# Reshaping a nanobody against a PepSY domain

The nanobody covers a patch on a PepSY domain-containing protein from Chloroflexota that comprises a helix end, a neighboring pair of strands and the C-terminal tail.

Target: MSPSETASQAAQAELARRLNVSAEQIQVVSIESVEWPDASLGCPQPGQMYIQVITPGYKVTLSAAGQRYEVHTDLKGRAVMCR

Starting nanobody: EVQLVESGGGVVQPGGSLRLSCVASRITDPLLSMAWYRQTPGNQRDWLATINILGSTDYADSVKGRFTVSRDNAKNTVYLQMNSLRPEDTALYYCRDNVYDYWGQGTLVTVSS

All structures and outcomes here are computed rather than measured, so real binding may differ. Numbering is sequential along each chain, not by an antibody scheme.

Initially, the binder's CDR1 loop rests on target Gln67, CDR2 covers target Leu19 through Val21, and CDR3 spans target Arg18, Tyr69, Met81 and Arg83. Each trial changes the binder, starting from the best design so far.

## Trial 1: serine 33 to isoleucine, asparagine 98 to aspartate

The pair scores far below the start. Both original residues graze target Arg18, and the variant has no reliable pose. Branched isoleucine may crowd the helix end.

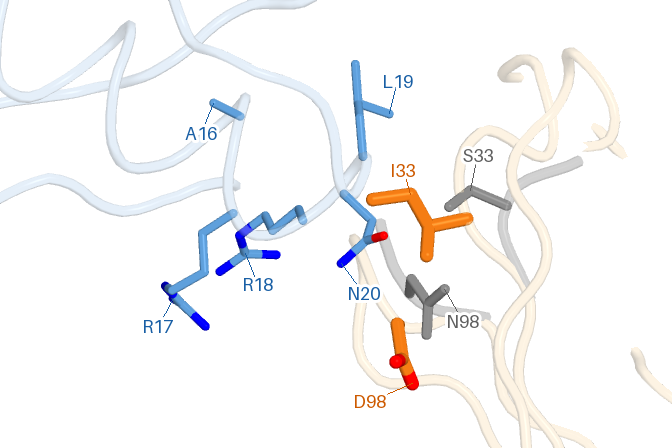
Ile33 and Asp98 overlaid near target Arg18 and Leu19, with old side chains gray, new ones orange and the target blue. Each close-up shows one of several predicted models, with close polar atoms joined by dashes; the text counts only contacts that most of the models share.

## Trial 2: isoleucine 53 to tyrosine, aspartate 101 to phenylalanine

These changes are predicted to be very harmful, and no convincing complex emerges. Phenylalanine cannot reproduce aspartate's salt bridge to target Arg18, while tyrosine may be too large where isoleucine meets target Leu19.

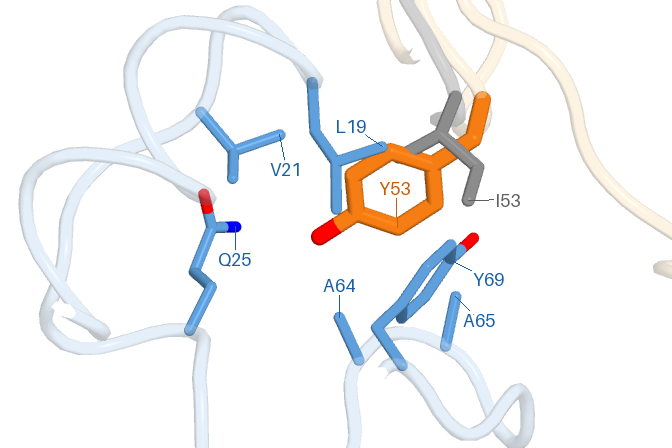
Tyr53 overlaid near target Leu19 and Ala64.

## Trial 3: isoleucine 53 to leucine, aspartate 101 to arginine, tyrosine 102 to asparagine

The combination is computed to be strongly unfavorable, with no dependable pose. The new arginine could repel target Arg18, and asparagine removes the ring lying against target Arg83.

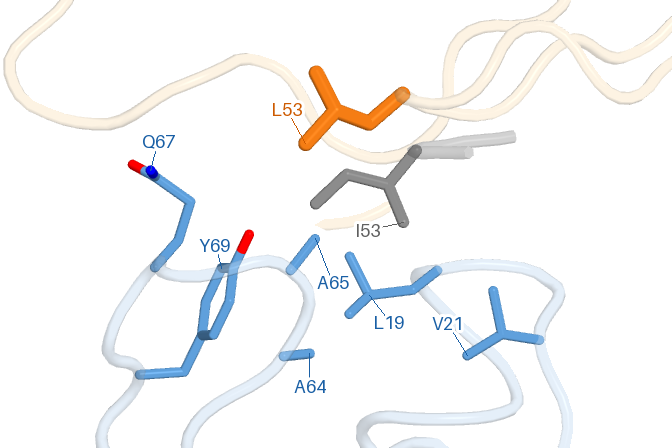
Leu53 overlaid near target Leu19 and Val21.

## Trial 4: aspartate 29 to glutamate, leucine 31 to valine, asparagine 98 to tyrosine

This variant scores below the start. Valine settles against target Gln67, but glutamate and tyrosine remain peripheral. Binder Asp101 loses its salt bridge to target Arg18, which may outweigh the added packing.

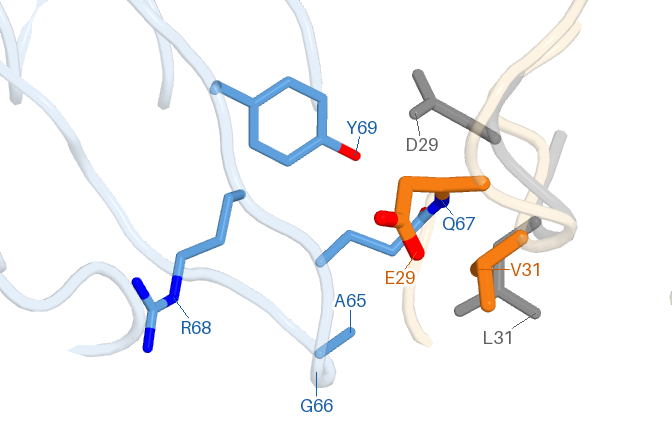
Glu29 and Val31 beside target Gln67 and Arg68.

## Trial 5: tyrosine 100 to histidine, tyrosine 102 to histidine

The histidines are predicted to diminish binding sharply, leaving the placement uncertain. The tyrosines lie against target Met81 and Arg83, and smaller, more polar rings may cover that tail poorly.

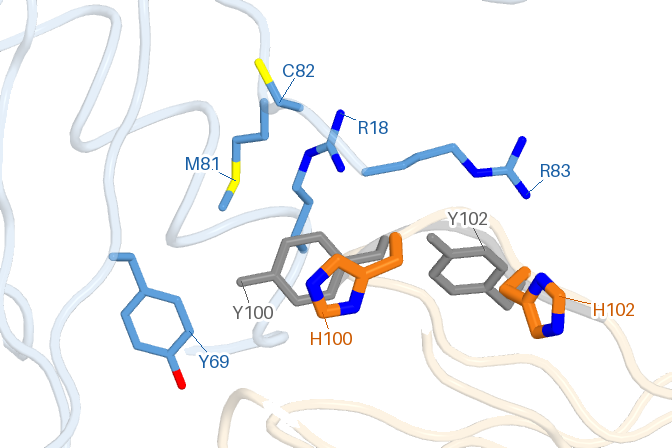
His100 and His102 overlaid near target Met81 and Arg83.

## Trial 6: proline 30 to glutamine, asparagine 98 to aspartate

This pair is predicted to be helpful and is carried forward. Where proline rested on target Gln67, glutamine hydrogen-bonds to the backbone of target Arg68 and contacts Tyr69. Binder Asp98 and Ser33 gain hydrogen bonds to target Asn20, and the binder's Leu31 backbone gains one to target Tyr69. Aspartate's acceptability here casts suspicion on the isoleucine in trial 1.

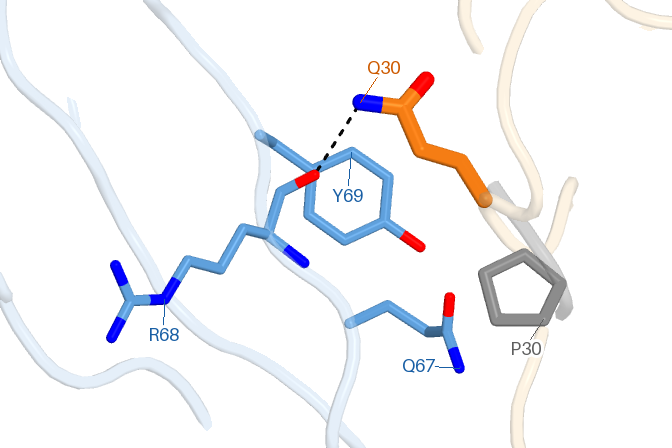
Gln30 and the superimposed proline beside target Gln67, Arg68 and Tyr69.

## Trial 7: aspartate 29 to phenylalanine, leucine 31 to glutamine, aspartate 98 to asparagine

Together these are predicted to boost binding greatly, and all three are kept. Binder Gln31 retains leucine's contacts and takes over from Gln30 both the bond to target Arg68's backbone and the packing against target Tyr69. An amide plausibly suits this exposed strand backbone.

The restored Asn98 still bonds to target Asn20, while Phe29 makes no lasting contact. Binder Ile53 also trades target Val21 for Ala64 and Ala65. No single change can claim the gain.

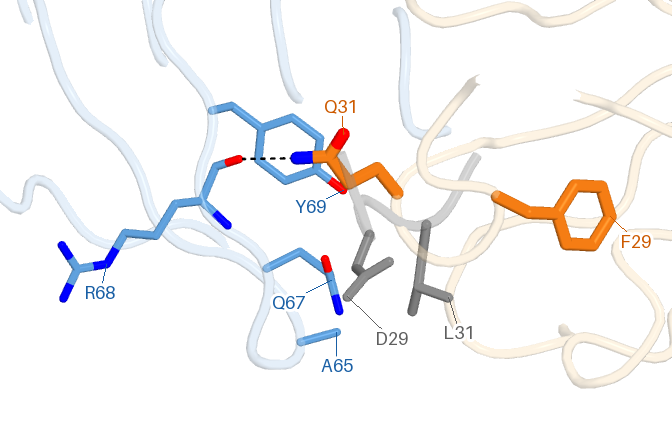
Gln31 and Phe29 with target Gln67, Arg68 and Tyr69.

## Trial 8: glutamine 31 to leucine, aspartate 101 to histidine

The result scores far below the best design so far and lacks a credible pose. Leucine's side chain cannot hydrogen-bond to target Arg68, and histidine removes the negative charge facing target Arg18.

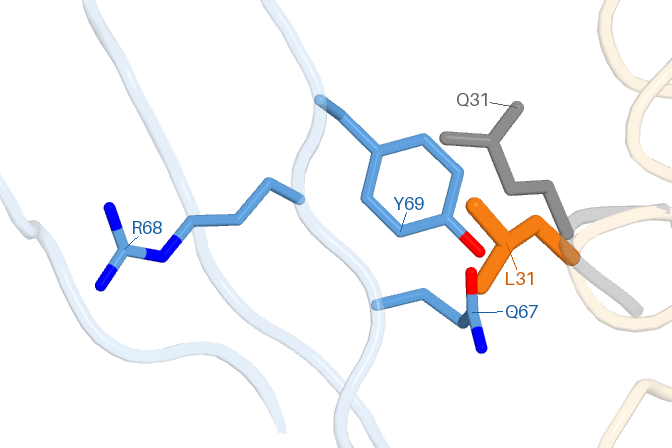
Leu31 overlaid near target Gln67, Arg68 and Tyr69.

## Trial 9: glutamine 30 to serine, valine 99 to glutamine

These are predicted to destabilize the complex severely, and its geometry becomes uncertain. Binder Gln30 only brushes the target, whereas Val99 sits against target Tyr69 and Met81. Adding polarity to that hydrophobic patch seems the likelier problem.

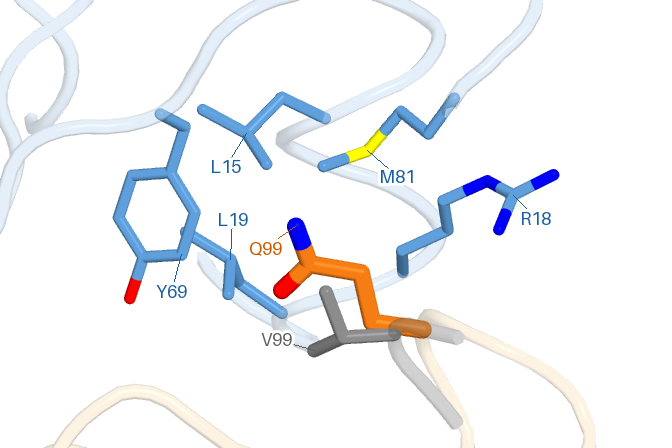
Gln99 overlaid near target Tyr69 and Met81.

## Trial 10: asparagine 98 to tyrosine, aspartate 101 to lysine

This pair is computed to be highly unfavorable, without a trustworthy pose. Tyrosine replaces an amide bonded to target Asn20, and lysine reverses the charge beside target Arg18. Either could be costly.

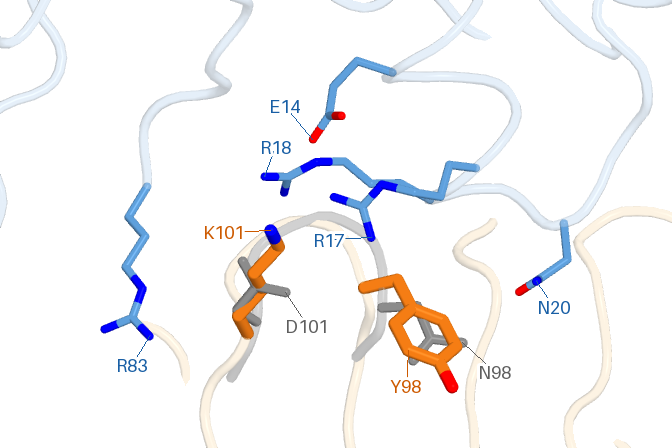
Tyr98 and Lys101 overlaid near target Arg18 and Asn20.

## Trial 11: serine 33 to threonine, aspartate 58 to lysine

The changes are predicted to stabilize the complex, and both are retained. Threonine keeps serine's packing against target Leu19 but hydrogen-bonds to that residue's backbone instead of to Asn20. A small hydroxyl side chain may suit the helix end.

Lysine merely skims target Asn20, where aspartate had no steady contact. Binder Tyr100 gains packing against target Arg83, while binder Thr50 and Asn98 release target Asn20.

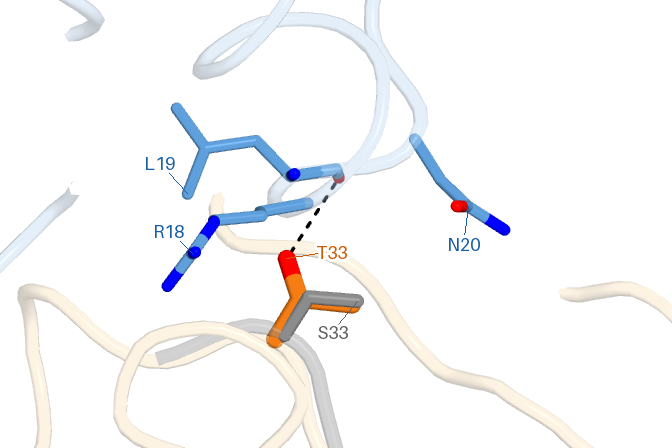
Thr33 beside target Arg18, Leu19 and Asn20.

## Trial 12: leucine 54 to glutamine, aspartate 101 to phenylalanine

The variant scores far below the new best design and cannot be placed reliably. Binder Leu54 is peripheral, and Asp101 now shows only a backbone hydrogen bond to target Arg83, so the contacts do not readily explain the loss.

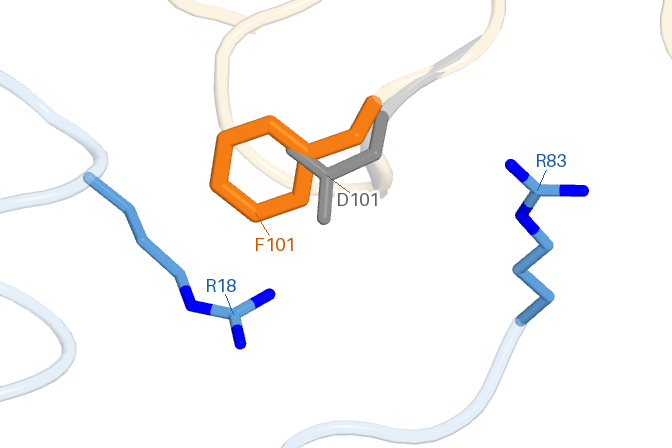
Phe101 overlaid near target Arg18 and Arg83.

## Trial 13: asparagine 52 to valine, isoleucine 53 to valine, aspartate 101 to threonine

The trio is predicted to be very harmful, yielding no clear pose. Position 52 loses the amide that bonds to target Asn20's backbone, position 53 offers less bulk to target Leu19, Ala64 and Ala65, and position 101 loses its charge.

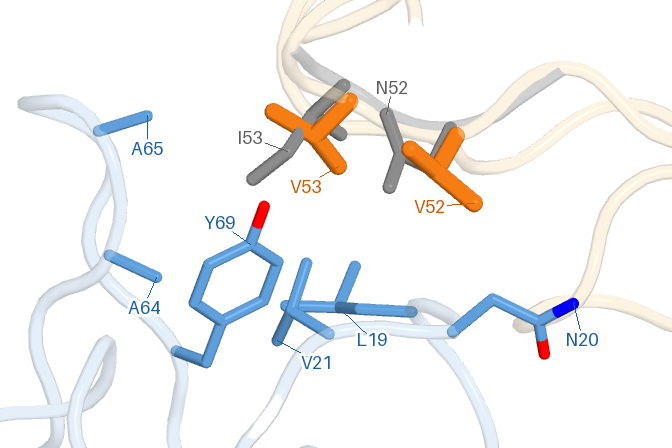
Val52 and Val53 overlaid near target Leu19, Asn20 and Ala64.

## Trial 14: glutamine 31 to aspartate, threonine 33 to phenylalanine

These changes are predicted to diminish binding greatly, with no convincing arrangement found. Aspartate may be too short to reach target Arg68's backbone, while phenylalanine lacks threonine's hydroxyl and could crowd target Leu19.

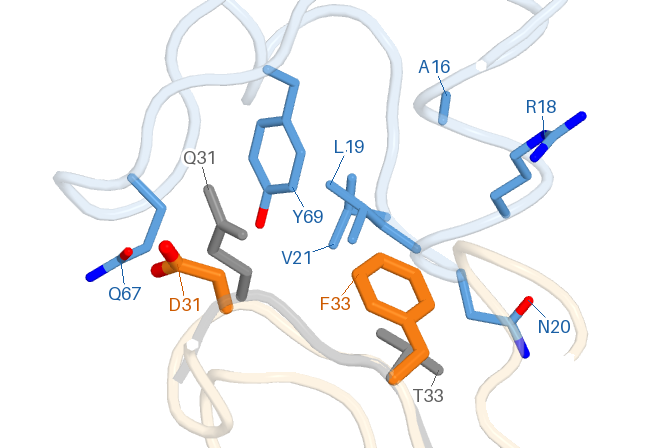
Asp31 and Phe33 overlaid near target Leu19, Gln67 and Tyr69.

## Trial 15: tyrosine 100 to leucine, aspartate 101 to serine

The pair is computed to be very unfavorable, and the pose is unresolved. Tyrosine spans target Met81, Cys82 and Arg83, which leucine may cover less well, though losing the neighboring charge could also matter.

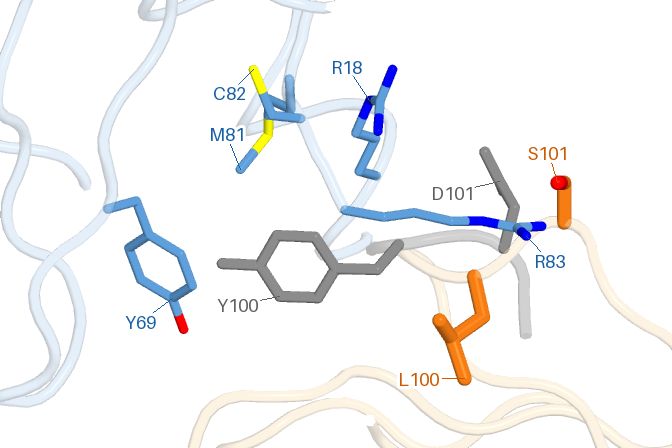
Leu100 and Ser101 overlaid near target Met81, Cys82 and Arg83.

## Trial 16: glutamine 31 to glutamate, valine 99 to isoleucine

This design scores below the best so far. Glutamate preserves the packing but loses the bond to target Arg68's backbone, probably because a carboxylate cannot donate a hydrogen bond. Isoleucine adds packing against target Arg18 and Leu19, but both it and binder Tyr100 lose target Met81.

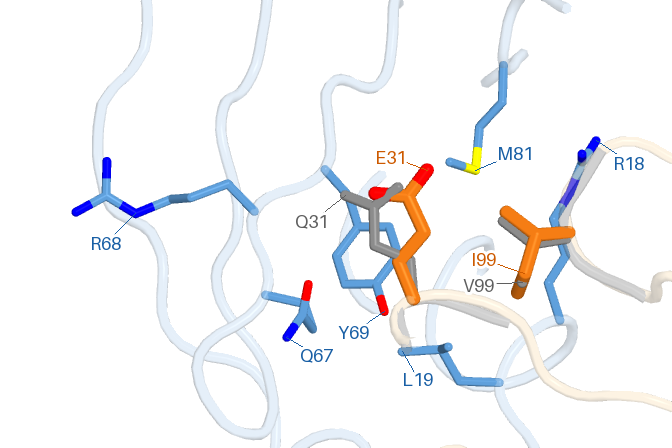
Glu31 and Ile99 with target Arg68, Tyr69 and Met81.

## Trial 17: threonine 28 to aspartate, asparagine 52 to isoleucine

Together they are predicted to destabilize the complex greatly, leaving no reliable placement. Threonine only grazes target Gln67, so the likelier cost is losing asparagine's bond to target Asn20's backbone, also removed in trial 13.

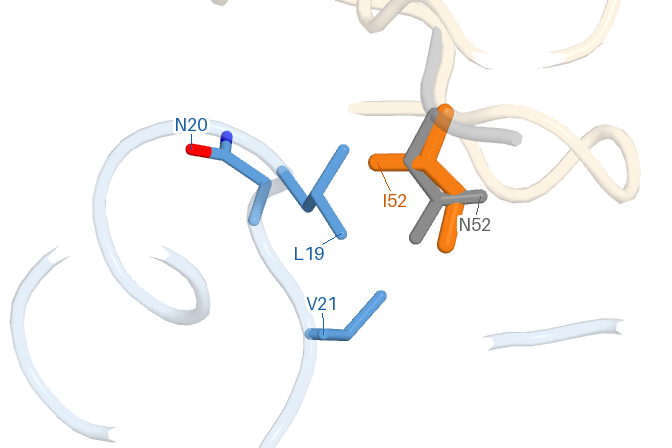
Ile52 overlaid near target Leu19, Asn20 and Val21.

## Trial 18: glutamine 31 to tryptophan, asparagine 98 to aspartate

These score far below the best design so far. Tryptophan keeps the strand packing but hydrogen-bonds to target Gln67 instead of Arg68's backbone, and position 98 remains peripheral. Binder Thr33 gains a bond to target Arg18's backbone, but binder Tyr100 loses packing against target Cys82 and Arg83. The bulky ring may shift the whole interface.

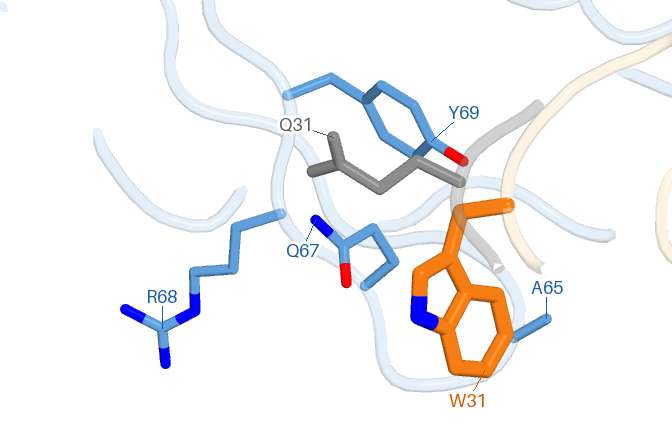
Trp31 beside target Gln67, Arg68 and Tyr69.

## Trial 19: isoleucine 53 to valine, asparagine 98 to glutamine

The pair is predicted to be harmless, scoring about the same, and is not adopted. Valine keeps target Leu19 and Ala65 but loses Ala64, and binder Val99 loses target Tyr69. The longer glutamine adds hydrogen bonds to target Asn20 and the Arg18 backbone, so gains and losses may cancel.

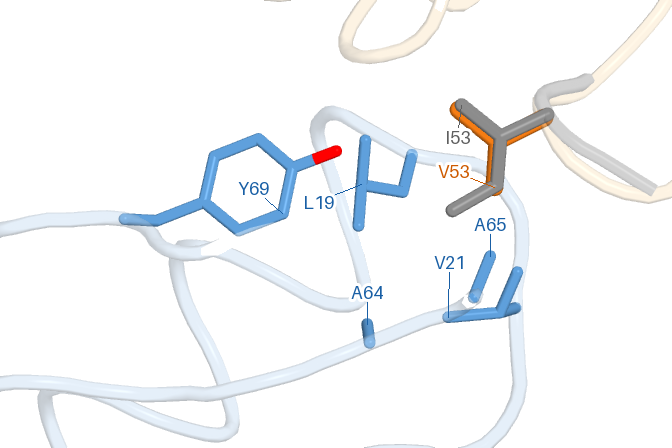
Val53 beside target Leu19, Ala64 and Ala65.

## What this target wants from a binder

The best design overall comes from trial 11 and scores far above the start. It carries Phe29, Gln30, Gln31, Thr33 and Lys58, and its interface is confidently predicted.

Final nanobody: EVQLVESGGGVVQPGGSLRLSCVASRITFQQLTMAWYRQTPGNQRDWLATINILGSTKYADSVKGRFTVSRDNAKNTVYLQMNSLRPEDTALYYCRDNVYDYWGQGTLVTVSS

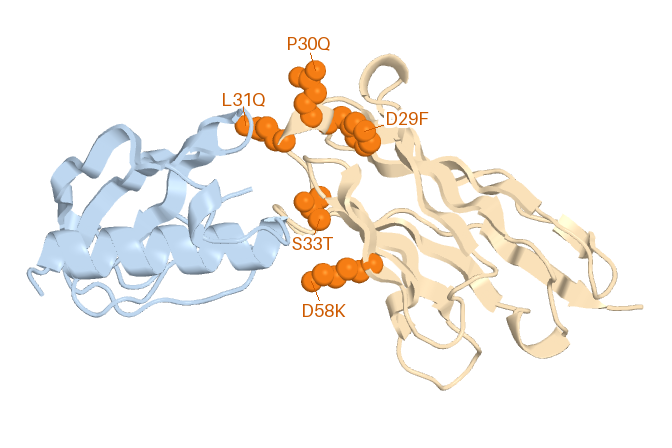
The final complex, with the target pale blue, the binder pale orange and changed side chains as orange spheres.

The predictions favor polar binder side chains that reach the target's backbone: Gln31 for target Arg68, Thr33 for target Leu19 and Asn52 for target Asn20. They also favor aliphatic packing, with binder Ile53 against target Leu19, Ala64 and Ala65, and binder Val99 against target Tyr69 and Met81. Tyrosines at binder positions 100 and 102 cover the target's tail.

Binder Asp101 appears worth keeping, since every variant replacing it scores far lower, although its salt bridge is absent from the final model. The predictions disfavor bulk at binder position 33, loss of the amide at 31 or 52, polarity at 99 and smaller replacements for the two tyrosines. Because every trial combines changes, these preferences remain inferences.